# Mutations in a minibinder against the arginine repressor

The target is the arginine repressor.

Target sequence: MSNGPITRTVRQALILDLLEQNQVSSQMQLSELLKQRGVDITQGTLSRDLDELGAKKIRPNGGRAFYAVGTSEDAASSTTAGTREKLRKMLDDLLVSVDHSGNIAVLRTPPAGAPFLASFIDRVGMDEVVGTIAGDDTVFVLARDPMTGKELGEFLSQRRTSL

Starting binder sequence: GLSREELLHLLRVLMFQIYTFAIENGDDDLEEAARRVLRHMNAIEASGKEPTNADLDEFLSFADEVLREHGDSEEFRRIHSDLKETIAKLQQ

Here is the predicted structure of the unmutated complex.
Amino acid sequence: MSNGPITRTVRQALILDLLEQNQVSSQMQLSELLKQRGVDITQGTLSRDLDELGAKKIRPNGGRAFYAVGTSEDAASSTTAGTREKLRKMLDDLLVSVDHSGNIAVLRTPPAGAPFLASFIDRVGMDEVVGTIAGDDTVFVLARDPMTGKELGEFLSQRRTSL
Amino acid sequence: GLSREELLHLLRVLMFQIYTFAIENGDDDLEEAARRVLRHMNAIEASGKEPTNADLDEFLSFADEVLREHGDSEEFRRIHSDLKETIAKLQQ
């Protein structure tokens, strides 16, 4: 554990530093390097940090693959747009139907799909989402006021392209 | 033992675990391949049919290919072992 609270900004700067100084081939390896610096975070937090930083595995000259952050244009493209695009692709594949009640968007998935979809929605960390609950084929997504479940459902089903 | 329906459900769970593994490791090629397999499984289910032995062989072949690339991951070896066992039971 660190000796004090670490902010997202400071944590992400440390991650960038570690990626530049090391050829990191897995999130498990990065997690260990972070622990050596007194930072102990969940795998979900680390994955989101890498997505927000635009980190991608590269294989220069056909060599060993490792995480790198590209140019500022590539990084900006993969930070917010990449995370949103990945969620959209997942919803395209998994969202059978959407309904709502009050502040809850109700998502239906194929069998076994709900825990997977809900976990990813939580990992994306949308400010509009208070949290999720999943059964086997049903996800309740609780919208943060003043957003309604209907509005959140429309966004998740691609009826609204931006929040 | 597990019923056929329960084994088919477990097969889907294991494929979602591979998909999760791909995302957590930033492996875009694996992620896309896992998406294709899941779309194939969903199409079979939507048709009201069960996967054939040929379908199951394809799913195992996918998992075997991933094992060759990610064999150092104890997590993936567990998923692969469970998948292989599940498919073997479905083909009995």

All structures and effects on binding described here are computed, not measured.

## Round 1: F16->D

The binder's F16, on helix 1, rests against target residues L94, A112, G113 and F116. Its mutation to aspartate is strongly disfavored by the calculation. No reliable bound arrangement emerges, so the new contacts are unknown. The likely cost is that of replacing a large ring with a small charged group on a mostly nonpolar surface.

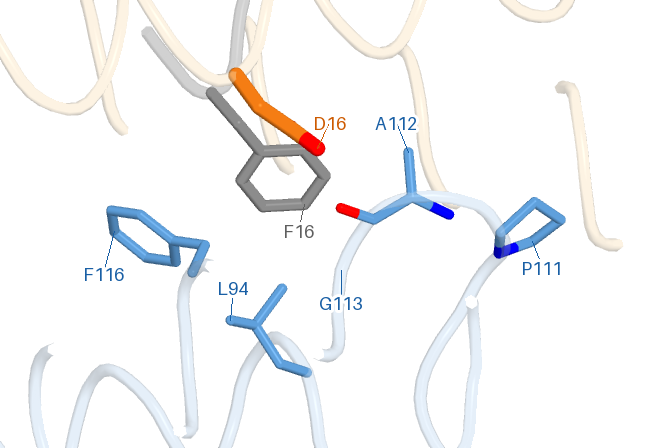
F16->D overlaid on the earlier pose, with the old side chain gray, the new one orange, and target L94, P111, A112, G113 and F116 blue. Each close-up shows one of several predicted models, with close polar atoms joined by dashes; some don't hold up in repeat predictions, and the text doesn't count them.

## Round 2: E31->Q

On binder helix 2, E31 forms a salt bridge with target K86. Glutamine, similar in size but uncharged, leaves predicted binding about the same, and the starting design remains the template. In a shifted pose, Q31 only grazes target K89 and D93, and binder E45 leaves target P111. New contacts may compensate: binder I23 meets target K86, and binder D28 pairs with target K89.

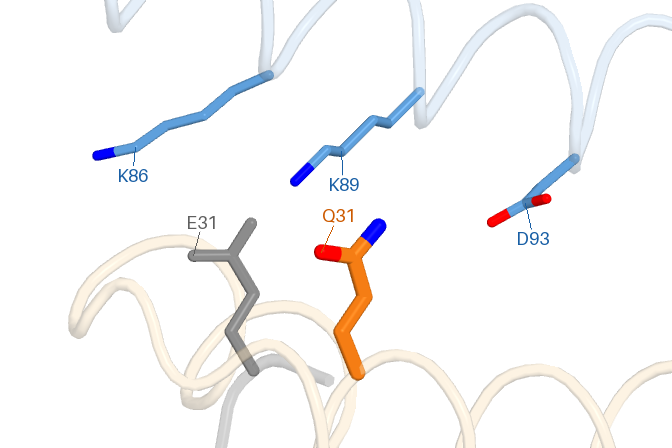
E31->Q beside target K86, K89 and D93.

## Round 3: R35->Y

R35, also on binder helix 2, makes a salt bridge to target D93 and lies against target K89 despite their like charges. Tyrosine here is predicted to impair binding severely. The variant cannot be placed on the target with confidence. Losing the charge pair, or accommodating a rigid ring, plausibly outweighs any relief from repulsion.

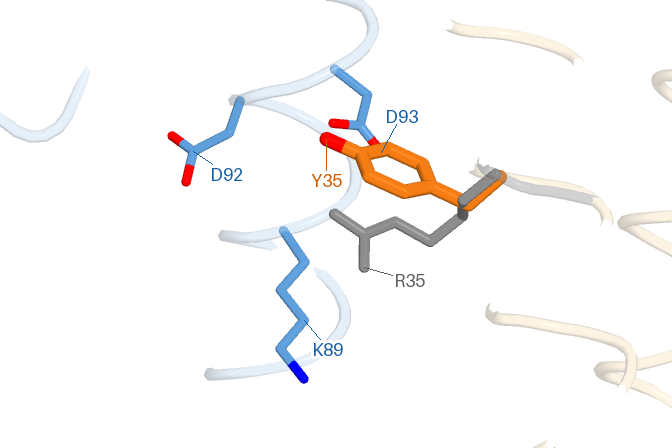
R35->Y overlaid on the earlier pose, with target K89, D92 and D93.

## Round 4: Y19->K

Lysine replaces Y19, a helix 1 residue of the binder that leans on target F116. The calculation disfavors this heavily and yields no dependable complex. A flexible, charged chain is probably a poor substitute for a ring beside phenylalanine.

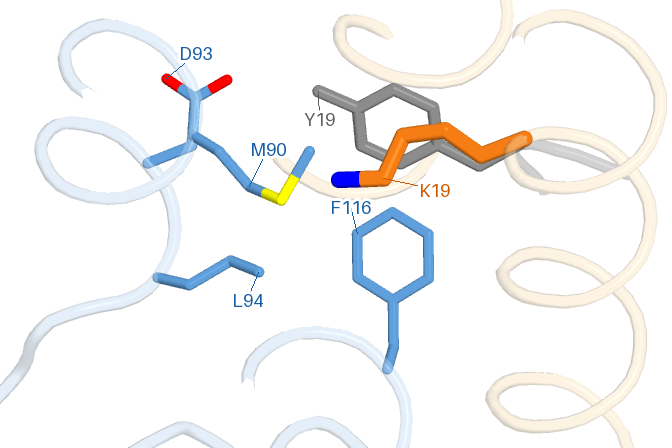
Y19->K overlaid on the earlier pose, with target M90, D93, L94 and F116.

## Round 5: N25->Y

N25, on binder helix 1, has no lasting contact with the target. Its mutation to tyrosine is predicted to improve binding greatly, and the variant becomes the template.

Y25 makes no lasting contact either, but the pose changes. Binder Y19 gains packing against target D93 and L94, binder E31 forms a salt bridge with target K89, and binder I23 leaves target F120. The benefit may come from this reseating, although the contacts do not show how tyrosine brings it about.

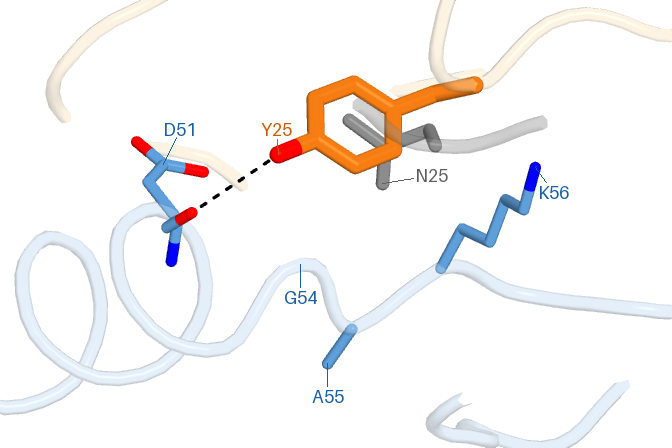
N25->Y with the earlier binder overlaid on the new pose, alongside target D51, G54, A55 and K56.

## Round 6: Q17->F

In the new template, Q17 on helix 1 lies against target F116. Phenylalanine at this position is strongly disfavored by the calculation. The ring still meets F116, but the binder shifts: its R12 loses a hydrogen bond to the backbone of target P111, its R35 leaves target K89, and its R39 loses a salt bridge to target D93. The extra bulk may be accommodated at the expense of these contacts.

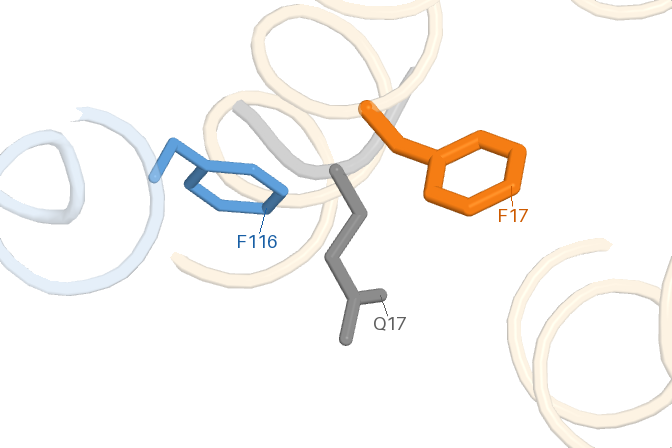
Q17->F and target F116, with the earlier binder overlaid on the new pose.

## Round 7: F16->H

Binder F16, seated against target L94, A112, G113 and F116, now becomes histidine. The mutation is predicted to impair binding sharply. H16 keeps the other partners but loses L94, and as the pose moves, binder R12 gives up its hydrogen bond to target P111. Taken with the aspartate result, this suggests that the site needs a large nonpolar group and that a smaller, polar ring falls short.

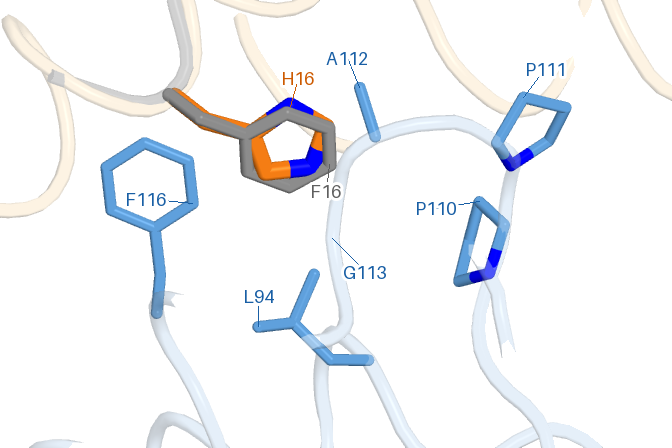
F16->H among target L94, P110, P111, A112, G113 and F116.

## Round 8: R12->E

R12, on binder helix 1, lies along target P111 and donates a hydrogen bond to its backbone. Reversing the charge with glutamate is heavily disfavored by the calculation. E12 only brushes target P111 and A112, though the altered pose returns binder I23 to target F120. Glutamate is shorter and cannot donate a hydrogen bond to a backbone carbonyl, which probably explains the loss.

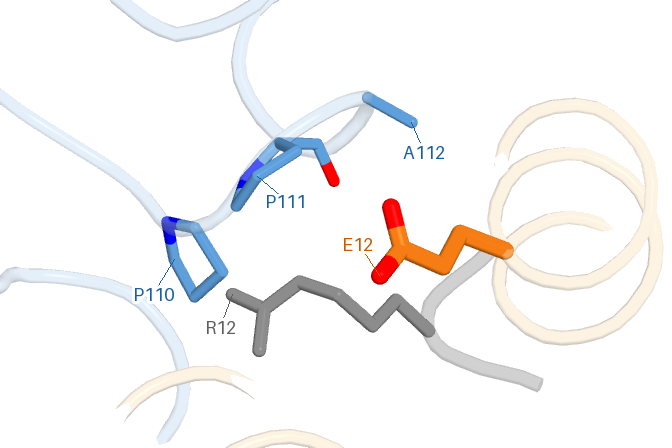
R12->E beside target P110, P111 and A112.

## Round 9: I23->L

The template's I23, on helix 1, contacts target K86. Its isomer leucine is favored by the calculation and joins Y25 in the template. L23 makes only slight contact with K86, but the pose adjusts so that binder T20 meets target F120 and binder E31 packs against target K89. Moving the side chain's branch away from the backbone may let these neighbors settle more closely.

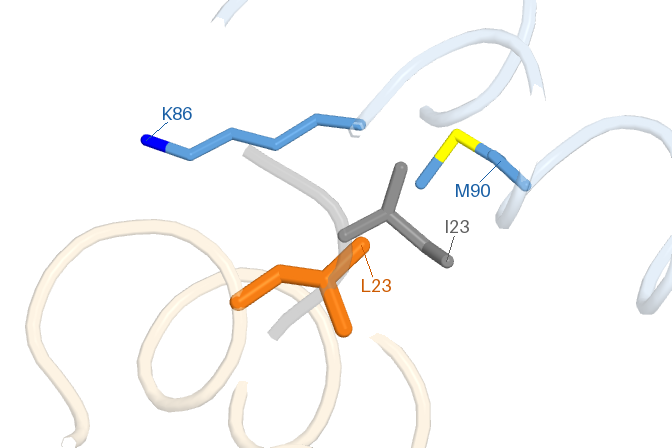
I23->L with target K86 and M90.

## Round 10: R78->H

Histidine replaces R78, a residue on binder helix 4 with no persistent target contact. Predicted binding is essentially unchanged, and the template keeps arginine. H78 also stays out of the interface, which likely explains the tolerance, although a shift in pose separates binder T20 from target F120.

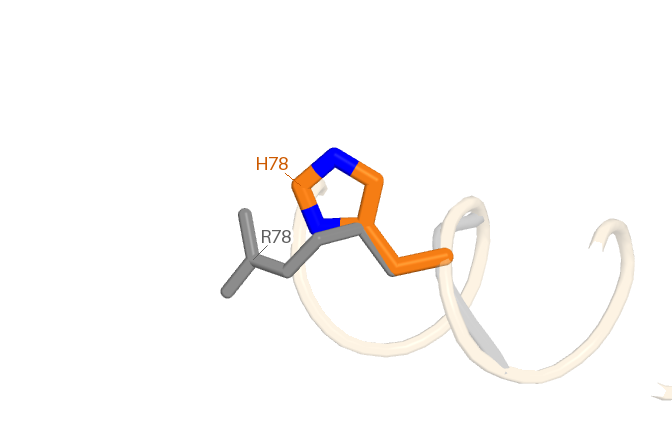
R78->H with the earlier binder overlaid on the new pose and no target residue near enough to draw.

## Round 11: L38->I and G71->P

Two binder residues change together. L38 on helix 2, which just reaches target L94, becomes isoleucine, and G71, a loop residue without stable target contact, becomes proline. The pair is predicted to improve binding, and both mutations enter the template.

I38 lightly touches target D93, while P71 stays clear of the interface. Proline might stiffen the loop, or isoleucine might adjust helix packing, but the contacts offer little explanation and neither mutation can be credited alone.

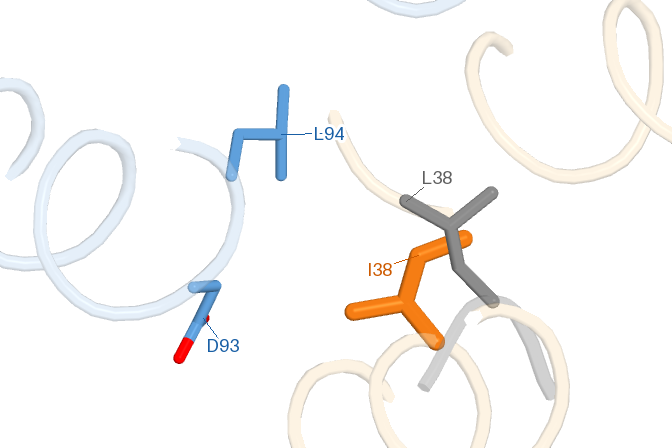
L38->I beside target D93 and L94.

## Round 12: D72->Q

The binder's loop residue D72 has no regular partner on the target. The calculation is about neutral toward glutamine here, so the mutation is not kept. Q72 finds no partner either, and binder E24 loses its packing against target F120 as the pose moves. The negative charge at position 72 appears dispensable.

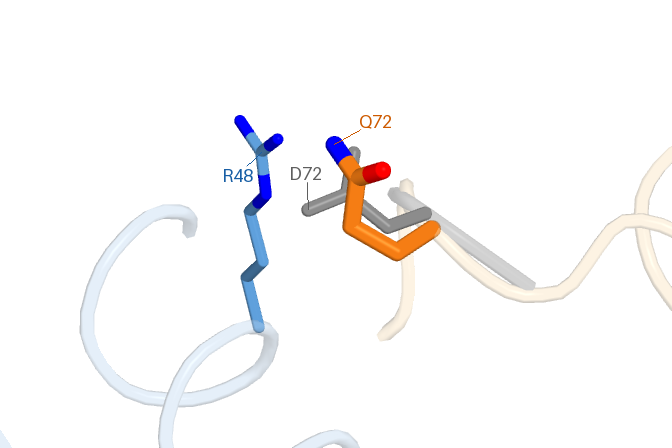
D72->Q and target R48, with the earlier binder overlaid on the new pose.

## Round 13: D72->A and S73->L

Binder D72 becomes alanine and its loop neighbor S73 becomes leucine; neither original residue holds a target contact. Together the mutations are predicted to impair binding greatly. The new residues also stay off the target, yet binder E31 and R35 both lose their packing against target K89. Two nonpolar side chains may disturb the loop and affect helix 2 indirectly, but their separate effects are unknown.

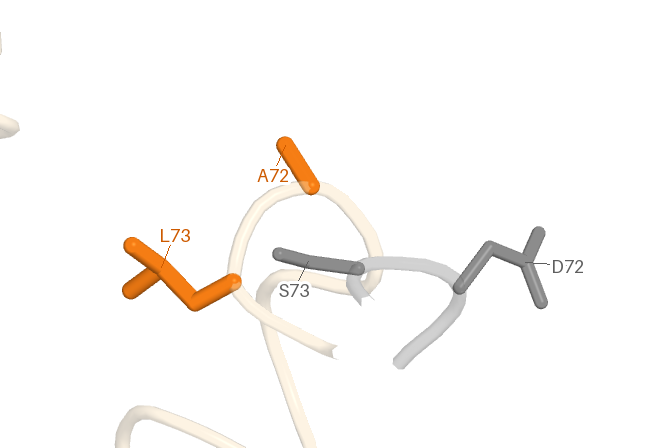
D72->A and S73->L with the earlier binder overlaid on the new pose and no target residue close enough to show.

## Round 14: R68->A

R68, on binder helix 3, makes no sustained contact with the target. Trimming it to alanine is neither favored nor disfavored by the calculation, and the template stands. A68 is likewise uninvolved, suggesting that the long charged chain adds little to recognition.

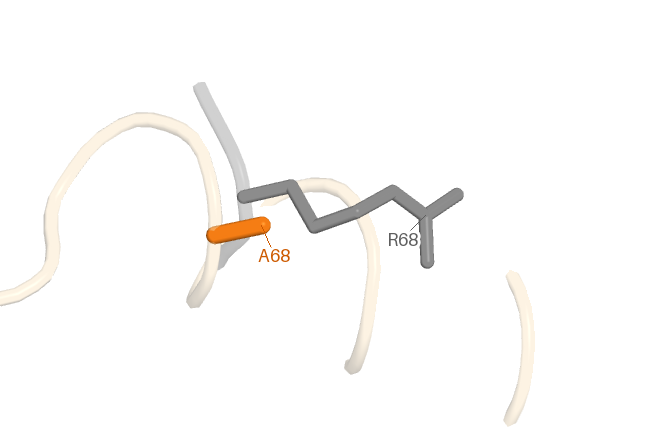
R68->A, with no target residue near enough to appear.

## Round 15: R35->N and D72->H

Binder R35, which packs against target K89 and D93 and forms a salt bridge with the latter, becomes asparagine. Binder D72, outside the interface, becomes histidine. The calculation strongly disfavors the combination, and it is set aside.

N35 still touches target D93, with a hydrogen bond in place of the salt bridge, while H72 has no lasting contact. The pose shifts: binder L23 gains target F120, but binder Y19 loses target L94, and binder E31 approaches the like charge of target D93. Given rounds 3 and 12, losing arginine is the likelier cause, though histidine may contribute.

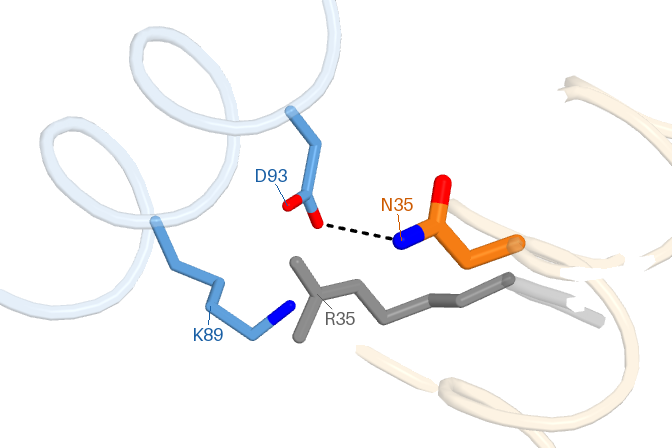
R35->N with target K89 and D93, the earlier binder overlaid on the new pose.

## The final template: N25->Y, I23->L, L38->I and G71->P

The best design of the series is the template from round 11. It carries these four mutations, has a confidently modelled interface, and is predicted to bind far better than the starting design.

Final binder sequence: GLSREELLHLLRVLMFQIYTFALEYGDDDLEEAARRVIRHMNAIEASGKEPTNADLDEFLSFADEVLREHPDSEEFRRIHSDLKETIAKLQQ

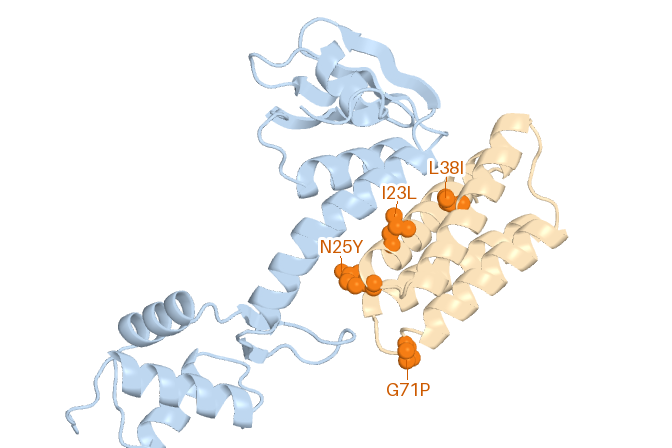
The whole final complex, with the target pale blue, the binder pale orange, and the side chains that differ from the start as orange spheres.

## What the target wants from a binder

The predictions favor an aromatic center on binder helix 1. F16 covers target L94, A112, G113 and F116, while Y19, in the final complex, lies against target M90, D93 and L94 and hydrogen-bonds to D93. Aspartate or histidine at 16 and lysine at 19 are strongly disfavored. So is an added ring at 17, where glutamine is preferred to phenylalanine. Further along the helix, T20 meets target F116 and F120, and leucine, preferred to isoleucine at 23, meets target M90.

Around this center, the predictions favor long, positive hydrogen-bond donors at binder positions 12, beside target P111, and 35, opposite target D93. Every variant lacking either arginine fares far worse. Binder H9 hydrogen-bonds to target D136, and binder E24 and R39 pair with target R123 and D93, respectively, though no round tests these positions. Binder E31 pairs with target K89, but its charge appears dispensable in the starting design.

At and beyond the interface edge, the predictions favor binder Y25 and the combination of I38 with P71, probably through indirect effects. The single mutations tried at binder positions 68, 72 and 78 make little difference, whereas the nonpolar pair A72 and L73 is one to avoid: even residues that do not touch the target can greatly change predicted binding.